# Mutating an antibody Fv against a Bacteroidales response regulatory domain-containing protein

Target sequence: MEAAPNWSGKIILVVEDDKFTSFIIQNFLQKTQATIYSASNGEQAVELALKHQPDVILMDIKMPGISGIEATQRIREYMPNTIIIAQTAFVSETDKANAINAGCNEFITKPLSSEKVLGTIARYL

Starting Fv, with each chain numbered sequentially: VH: QVQLVQSGAEVKKPGSSVKVSCKASGYTFTNYYINWVRQAPGQGLEWMGRIYPEDDSTDYNGKFKGRVTITADKSTSTAYMELSSLRSEDTAVYYCARARRFTKKIEYWGQGTLVTVSS VL: DIVMTQTPLSLPVTPGEPASISCRSSKSVLLKKYINALYWYLQKPGQSPQLLIYQASKRYSGVPDRFSGSGSGTDFTLKISRVEAEDVGVYYCAQNLEVPDTFGGGTKVEIK

The predicted pose of the binder on its target:
Amino acid sequence: MEAAPNWSGKIILVVEDDKFTSFIIQNFLQKTQATIYSASNGEQAVELALKHQPDVILMDIKMPGISGIEATQRIREYMPNTIIIAQTAFVSETDKANAINAGCNEFITKPLSSEKVLGTIARYL
Amino acid sequence: QVQLVQSGAEVKKPGSSVKVSCKASGYTFTNYYINWVRQAPGQGLEWMGRIYPEDDSTDYNGKFKGRVTITADKSTSTAYMELSSLRSEDTAVYYCARARRFTKKIEYWGQGTLVTVSS
Amino acid sequence: DIVMTQTPLSLPVTPGEPASISCRSSKSVLLKKYINALYWYLQKPGQSPQLLIYQASKRYSGVPDRFSGSGSGTDFTLKISRVEAEDVGVYYCAQNLEVPDTFGGGTKVEIK
């Protein structure tokens, strides 16, 4: 197994409305030394993004309330350079286009794994 | 590439109205505000109002109090500003400018339209 | 209305020298505790305004790094570390925290 990347001094925001999935993602990131914040809905995602200025956001696209697409649009207007990685169970061409147009840098399809999450983030950090 | 192309210069008499157009291209017209800002000769910038074309919602500078009407035509991607009851003090260059939906940050400006009000 | 006050009104500079422009708002323009709704525009002679700085300190795309913005709340500064001939024009600060959006009176920067 490869050693976990060292992201000391980096801030990652995890946006996931499902508590179990959020816990699993945070566990994938545990050994990286990154500072991890967690949001459970789109409004909280916007608030924490503005407050903490994360280097990377893992954004669940489908959430109750404002969607990950709208949250991404709002964040992108304030933070044009932040890396936003979408996560979703399904990727239609319409869903992909909406995410890219909203300002996502990349997609990760569920199910998530440590390798997929860490490997994708590593391309940007 | 984003472009905002405004209608040509106009000369108007006091008491009349003027309607300036702003044709947008290179982006999805309904996703951004169009602001109107004017500049009297040798003077600074004065914000007049804005429209969100998706739902036609508007904000106005109360200074103009019912003299300004801002509209949008989604089928032609064109915004309009109409200023009524013109006075000589309304002589200015009128700019349209595109702004972001949430921050309302103005990023792109039209070329400006000179409106001259004289007897 | 939030009144934006700029100083100086006129700023003649020698090429290669720094320039500094002050902007004060009559009310805090701090949005959501973290974001200053404060912008700097440049209007070059004969041109439409162009965005230089947003959120008080962030350079807009394509703006050279000799431009920097600072400040928070009510007190803001635009600095040009080494003025070039292409930097001449009128600089405006602006706020969009509250309707109506308002601009400062402008600072004319020119080469002497």

All structures and binding effects described here come from computational prediction, not from laboratory experiments.

## Trial 1

Problem: Do heavy-chain F102Y and light-chain Y54N and Q55R weaken predicted binding?

Solution: Yes, greatly, so the starting design remains the parent. In it, heavy-chain F102 rests against target Q73, R74 and E77, light-chain Y54 covers target P80, and light-chain Q55 hydrogen-bonds to the target Y78 backbone. The variant cannot be placed reliably, leaving the responsible mutation unknown.

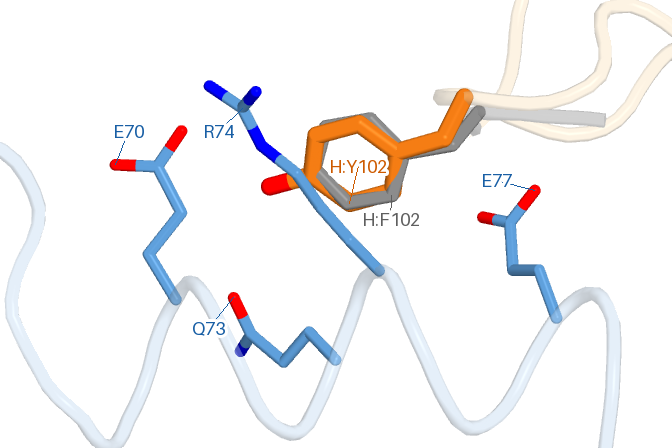
Heavy-chain F102Y is shown with the old side chain gray, the new one orange, and target E70, Q73, R74 and E77 blue. Each close-up shows one of several predicted models, with close polar atoms joined by dashes; only those that persist from model to model count as bonds in the text.

## Trial 2

Problem: Comment on whether heavy-chain R100H and T103Y favor or disfavor binding.

Solution: They strongly disfavor predicted binding, and the parent stays. Both original CDR-H3 residues touch target E77, and T103 hydrogen-bonds to it through backbone and side chain. Losing arginine's charge or adding tyrosine's bulk could disturb this arrangement, but the variant's position is too uncertain to tell.

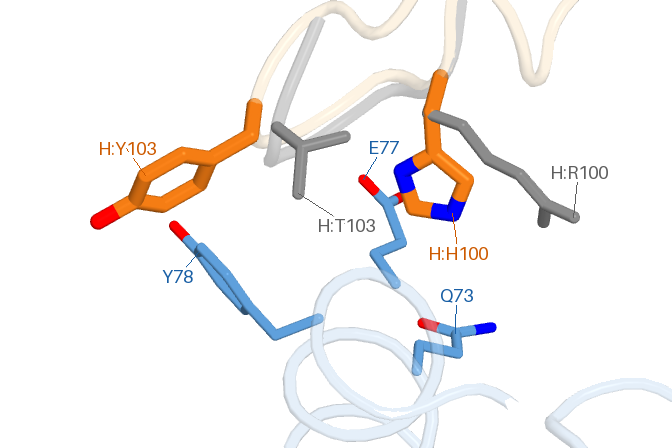
Heavy-chain R100H and T103Y are overlaid on the parent's pose near target Q73, E77 and Y78.

## Trial 3

Problem: In your opinion, do heavy-chain F102Y and T103Y push affinity up or down?

Solution: Predicted affinity goes far down, and both are discarded. The parent's F102 and T103 each make a backbone hydrogen bond to target E77. Two adjacent tyrosines may crowd that approach, though no dependable complex emerges to show it.

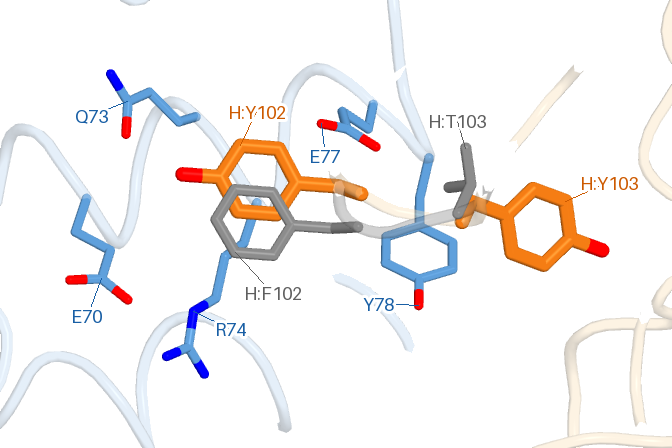
Heavy-chain F102Y and T103Y are overlaid on the parent's pose beside target R74, E77 and Y78.

## Trial 4

Problem: Do heavy-chain R101Y and light-chain Y34G and N36S make a weaker binder?

Solution: Yes, much weaker in the prediction, so the parent is kept. Heavy-chain R101 bonds to target E77 through its backbone, light-chain Y34 lies against target L50 and K51, and light-chain N36 has no lasting contact. Glycine removes a packing side chain, one possible reason the variant finds no clear binding position.

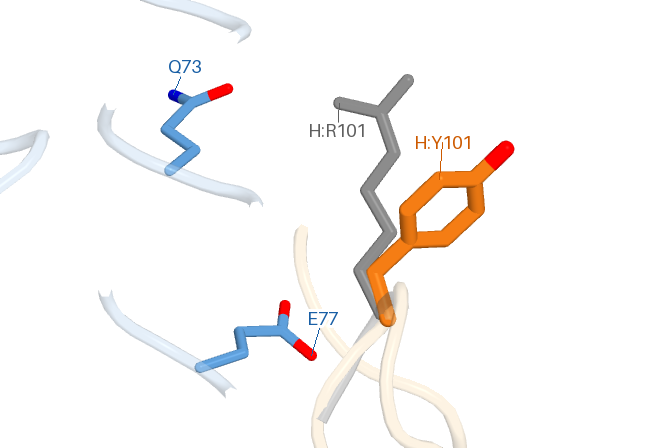
Heavy-chain R101Y is overlaid on the parent's pose near target Q73 and E77.

## Trial 5

Problem: Do heavy-chain F102Y and T103S, with light-chain Y34G, help or hinder binding?

Solution: They greatly hinder predicted binding and are dropped. The original residues touch two patches, the heavy-chain pair around target E77 and light-chain Y34 at target L50 and K51. With both patches altered and the modelled complex unreliable, the effects cannot be separated.

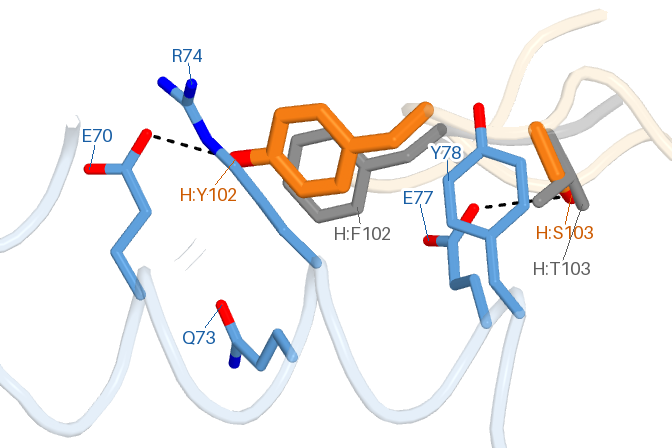
Heavy-chain F102Y and T103S appear beside target Q73, R74, E77 and Y78.

## Trial 6

Problem: Which way do heavy-chain R100N and light-chain L31F and Y34Q move affinity?

Solution: Sharply down, the model predicts, and the parent stands. Its heavy-chain R100 meets target E77, while light-chain L31 and Y34 meet target Y78 and L50/K51, respectively. The mutations remove a charge, enlarge a packing residue and lose a ring. Without a trustworthy placement, any could be responsible.

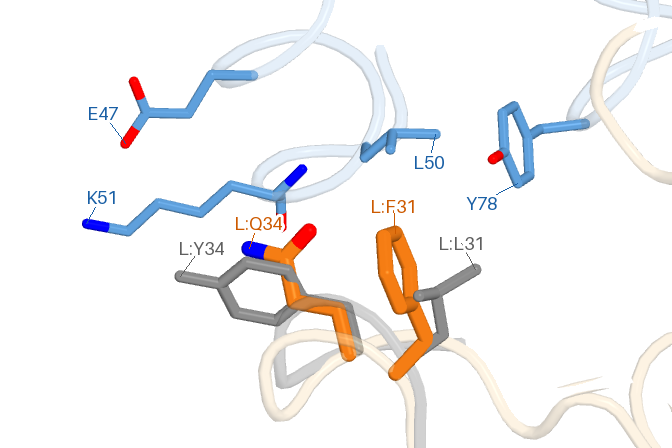
Light-chain L31F and Y34Q are overlaid on the parent's pose near target L50, K51 and Y78.

## Trial 7

Problem: Is binding weaker with heavy-chain R100Y and F102A and light-chain Y34N?

Solution: Yes, predicted binding is far weaker, and none is kept. Alanine removes the ring lying along target Q73, R74 and E77, plausibly a costly loss. However, the other mutations also replace residues touching target E77, L50 and K51, and the variant's own contacts are unresolved.

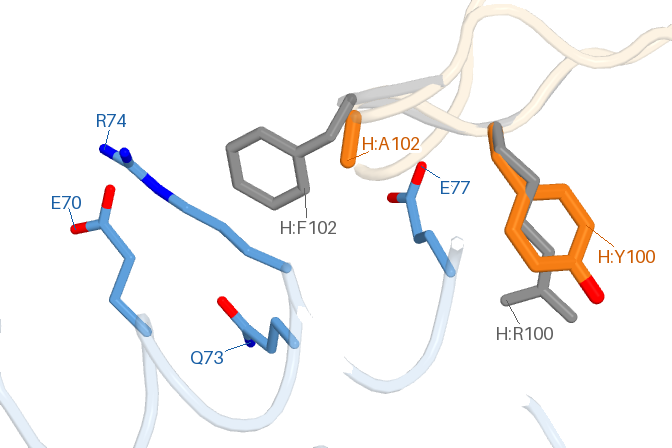
Heavy-chain F102A and R100Y are overlaid on the parent's pose near target Q73, R74 and E77.

## Trial 8

Problem: Comment on whether light-chain Y54W favors or disfavors binding.

Solution: It favors predicted binding, and the variant becomes the parent. Tyrosine at this framework position touches only target P80, whereas tryptophan reaches both P80 and Y78. The larger ring system probably helps by bridging a loop proline and a helix tyrosine, both good partners for a flat aromatic surface.

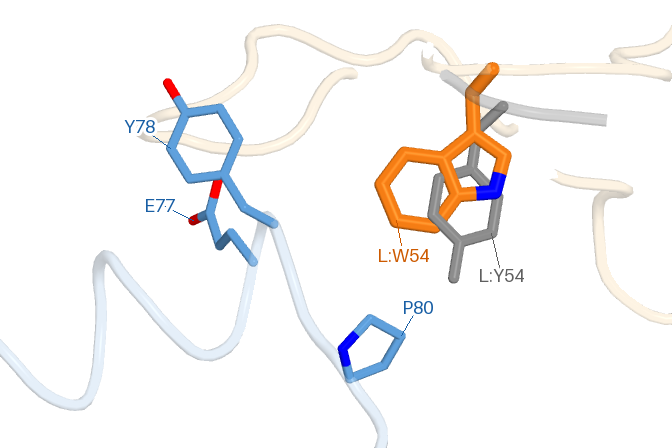
Light-chain Y54W appears beside target E77, Y78 and P80.

## Trial 9

Problem: Would you expect heavy-chain T103Y to raise or lower affinity?

Solution: It lowers predicted affinity severely, so threonine stays. T103 nestles against target E77 and Y78, its backbone bonded to E77. Tyrosine alone is enough to leave the complex ill-defined, suggesting too little room for a ring. This may also account for trials 2 and 3.

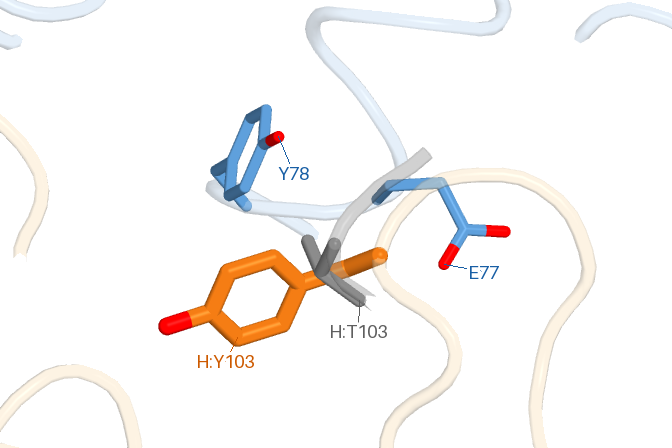
Heavy-chain T103Y appears beside target E77 and Y78.

## Trial 10

Problem: Do heavy-chain F102W and T103S, with light-chain Y34S, weaken binding?

Solution: No, predicted binding strengthens, and all three are carried forward. Heavy-chain W102 gives up target Q73 but keeps R74 and E77, adding a hydrogen bond from its own backbone to target Y78. Heavy-chain S103 preserves threonine's contacts, so T103S is tolerable here despite trial 5.

Light-chain Y34, in this parent, only leans on target K51. Serine keeps that contact and hydrogen-bonds to target Q53 and the L50 and K51 backbone, perhaps because its short side chain brings a hydroxyl close in. Light-chain K32 also gains contact with target L50 and K51. No single mutation can claim the improvement.

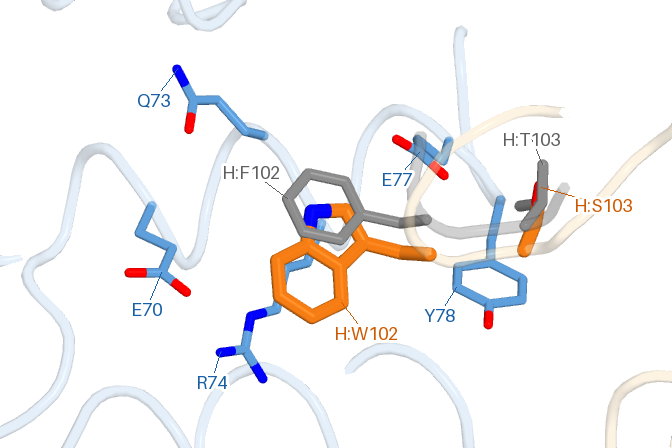
Heavy-chain F102W and T103S appear beside target Q73, R74, E77 and Y78.

## Trial 11

Problem: Do heavy-chain Y52F and light-chain K32L work for or against binding?

Solution: They work in favor of predicted binding, giving a new parent. Light-chain L32 retains lysine's contacts with target L50 and K51 and adds E47. Leucine may suit this helix because it offers nonpolar packing and removes a positive charge beside target K51. Heavy-chain position 52 makes no persistent contact either way, but an indirect contribution remains possible.

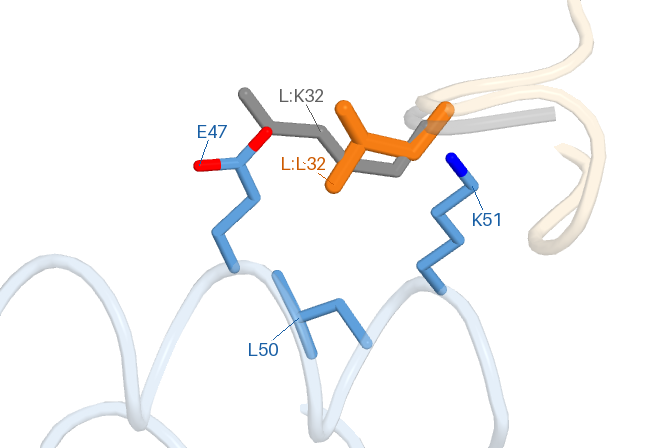
Light-chain K32L appears beside target E47, L50 and K51.

## Trial 12

Problem: What is your view of heavy-chain R101Y with light-chain L31V and I35T: affinity up or down?

Solution: Far down in the prediction, so the parent is retained. Light-chain L31 and I35 both press on target Y78, with I35 also reaching L50. Shorter or more polar replacements may loosen this hydrophobic cluster. However, the variant has no convincing placement, and heavy-chain R101Y, at a backbone link to target E77, also featured in trial 4's loss.

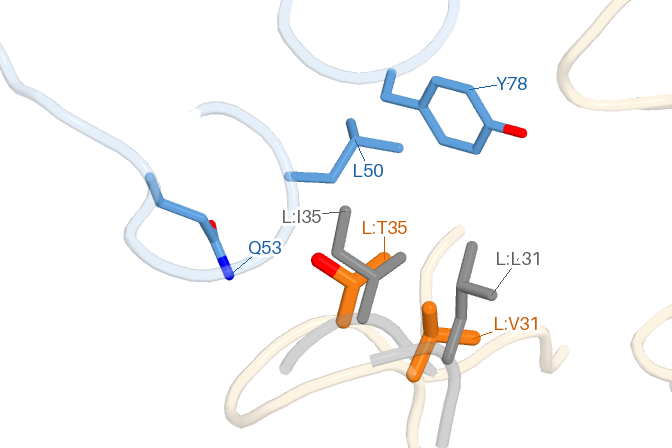
Light-chain L31V and I35T are overlaid on the parent's pose near target L50, Q53 and Y78.

## Trial 13

Problem: Do heavy-chain E54K and K105L, with light-chain K33E, give a weaker binder?

Solution: No, a stronger one is predicted, and it becomes the parent. Light-chain E33 grazes target K51, where lysine had no regular contact, so opposite charges may help. Neither heavy-chain position touches the target consistently, before or after. Elsewhere, heavy-chain R100 gains a hydrogen bond to the target E77 backbone, while heavy-chain S103 stops packing against E77. These small shifts do not fully explain the gain.

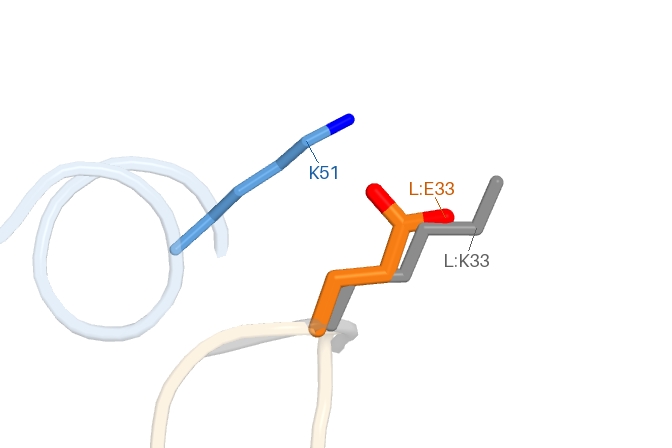
Light-chain K33E appears beside target K51.

## Trial 14

Problem: Comment on how heavy-chain K54E and E107V, with light-chain W54Y, affect binding.

Solution: They disfavor predicted binding, and the parent stays. Restoring light-chain tyrosine loses target Y78 and leaves only a glancing contact with P80, although heavy-chain S103 regains packing against target E77. The loss agrees with trial 8, but the heavy-chain mutations, neither in sustained contact with the target, may contribute.

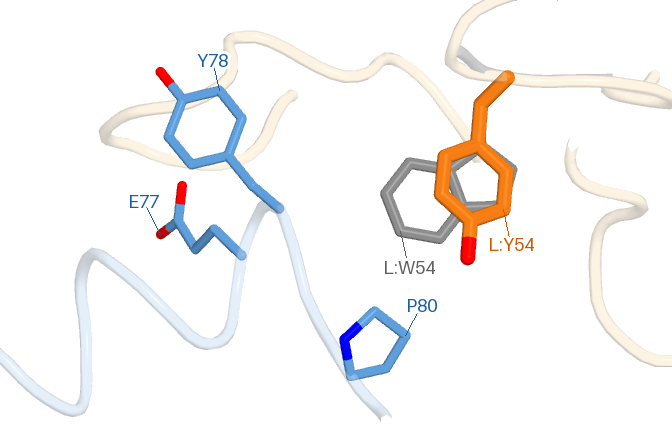
Light-chain W54Y appears beside target E77, Y78 and P80.

## Trial 15

Problem: Do you think heavy-chain S103R and light-chain L32G and Q55R push affinity up or down?

Solution: Predicted affinity drops steeply, and they are discarded. Arginine brings bulk to heavy-chain 103, where tyrosine seemed not to fit. Glycine removes the leucine lying on target E47, L50 and K51, and Q55R replaces a hydrogen-bond partner of the target Y78 backbone. The variant's binding position is undetermined, so each explanation remains tentative.

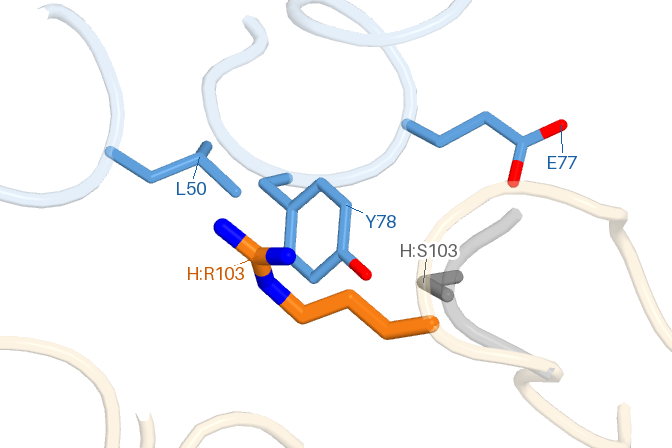
Heavy-chain S103R is overlaid on the parent's pose near target L50, E77 and Y78.

## The best design

The trial 13 variant is the overall best, with a confidently modelled interface and far stronger predicted binding than the start. It carries heavy-chain Y52F, E54K, F102W, T103S and K105L, and light-chain K32L, K33E, Y34S and Y54W.

Final sequence: VH: QVQLVQSGAEVKKPGSSVKVSCKASGYTFTNYYINWVRQAPGQGLEWMGRIFPKDDSTDYNGKFKGRVTITADKSTSTAYMELSSLRSEDTAVYYCARARRWSKLIEYWGQGTLVTVSS VL: DIVMTQTPLSLPVTPGEPASISCRSSKSVLLLESINALYWYLQKPGQSPQLLIWQASKRYSGVPDRFSGSGSGTDFTLKISRVEAEDVGVYYCAQNLEVPDTFGGGTKVEIK

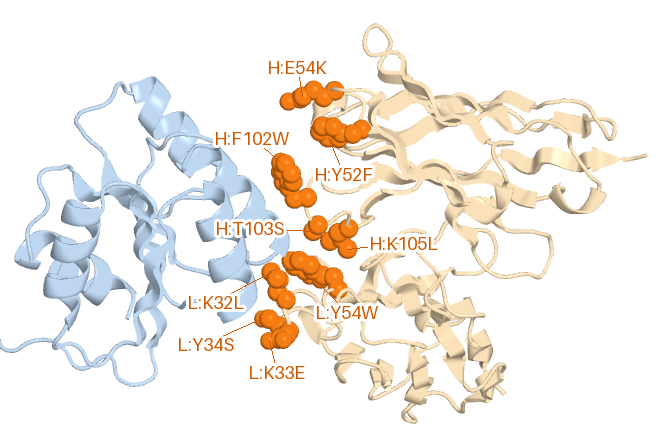
The final complex shows the target pale blue, the binder pale orange, and side chains that differ from the start as orange spheres.

## What this target wants

The predictions favor a CDR-H3 fitted closely around target E77, with backbone hydrogen bonds from heavy-chain 101 to 103. The preferred loop keeps arginines at 100 and 101, tryptophan at 102 against target R74 and E77, and a small residue, serine or threonine, at 103.

Around target Y78, they favor hydrophobic light-chain L31 and I35, tryptophan at light-chain 54 spanning Y78 and P80, and light-chain Q55 and K58 bonding to the target backbone. Along target E47, L50 and K51, the best combination has leucine at light-chain 32 and serine at 34.

The clearest thing to avoid is tyrosine, and probably other bulky residues, at heavy-chain 103. Replacing either CDR-H3 arginine, or introducing heavy-chain F102Y or light-chain Y34G or Q55R, always accompanies large predicted losses, but none of these is tested alone.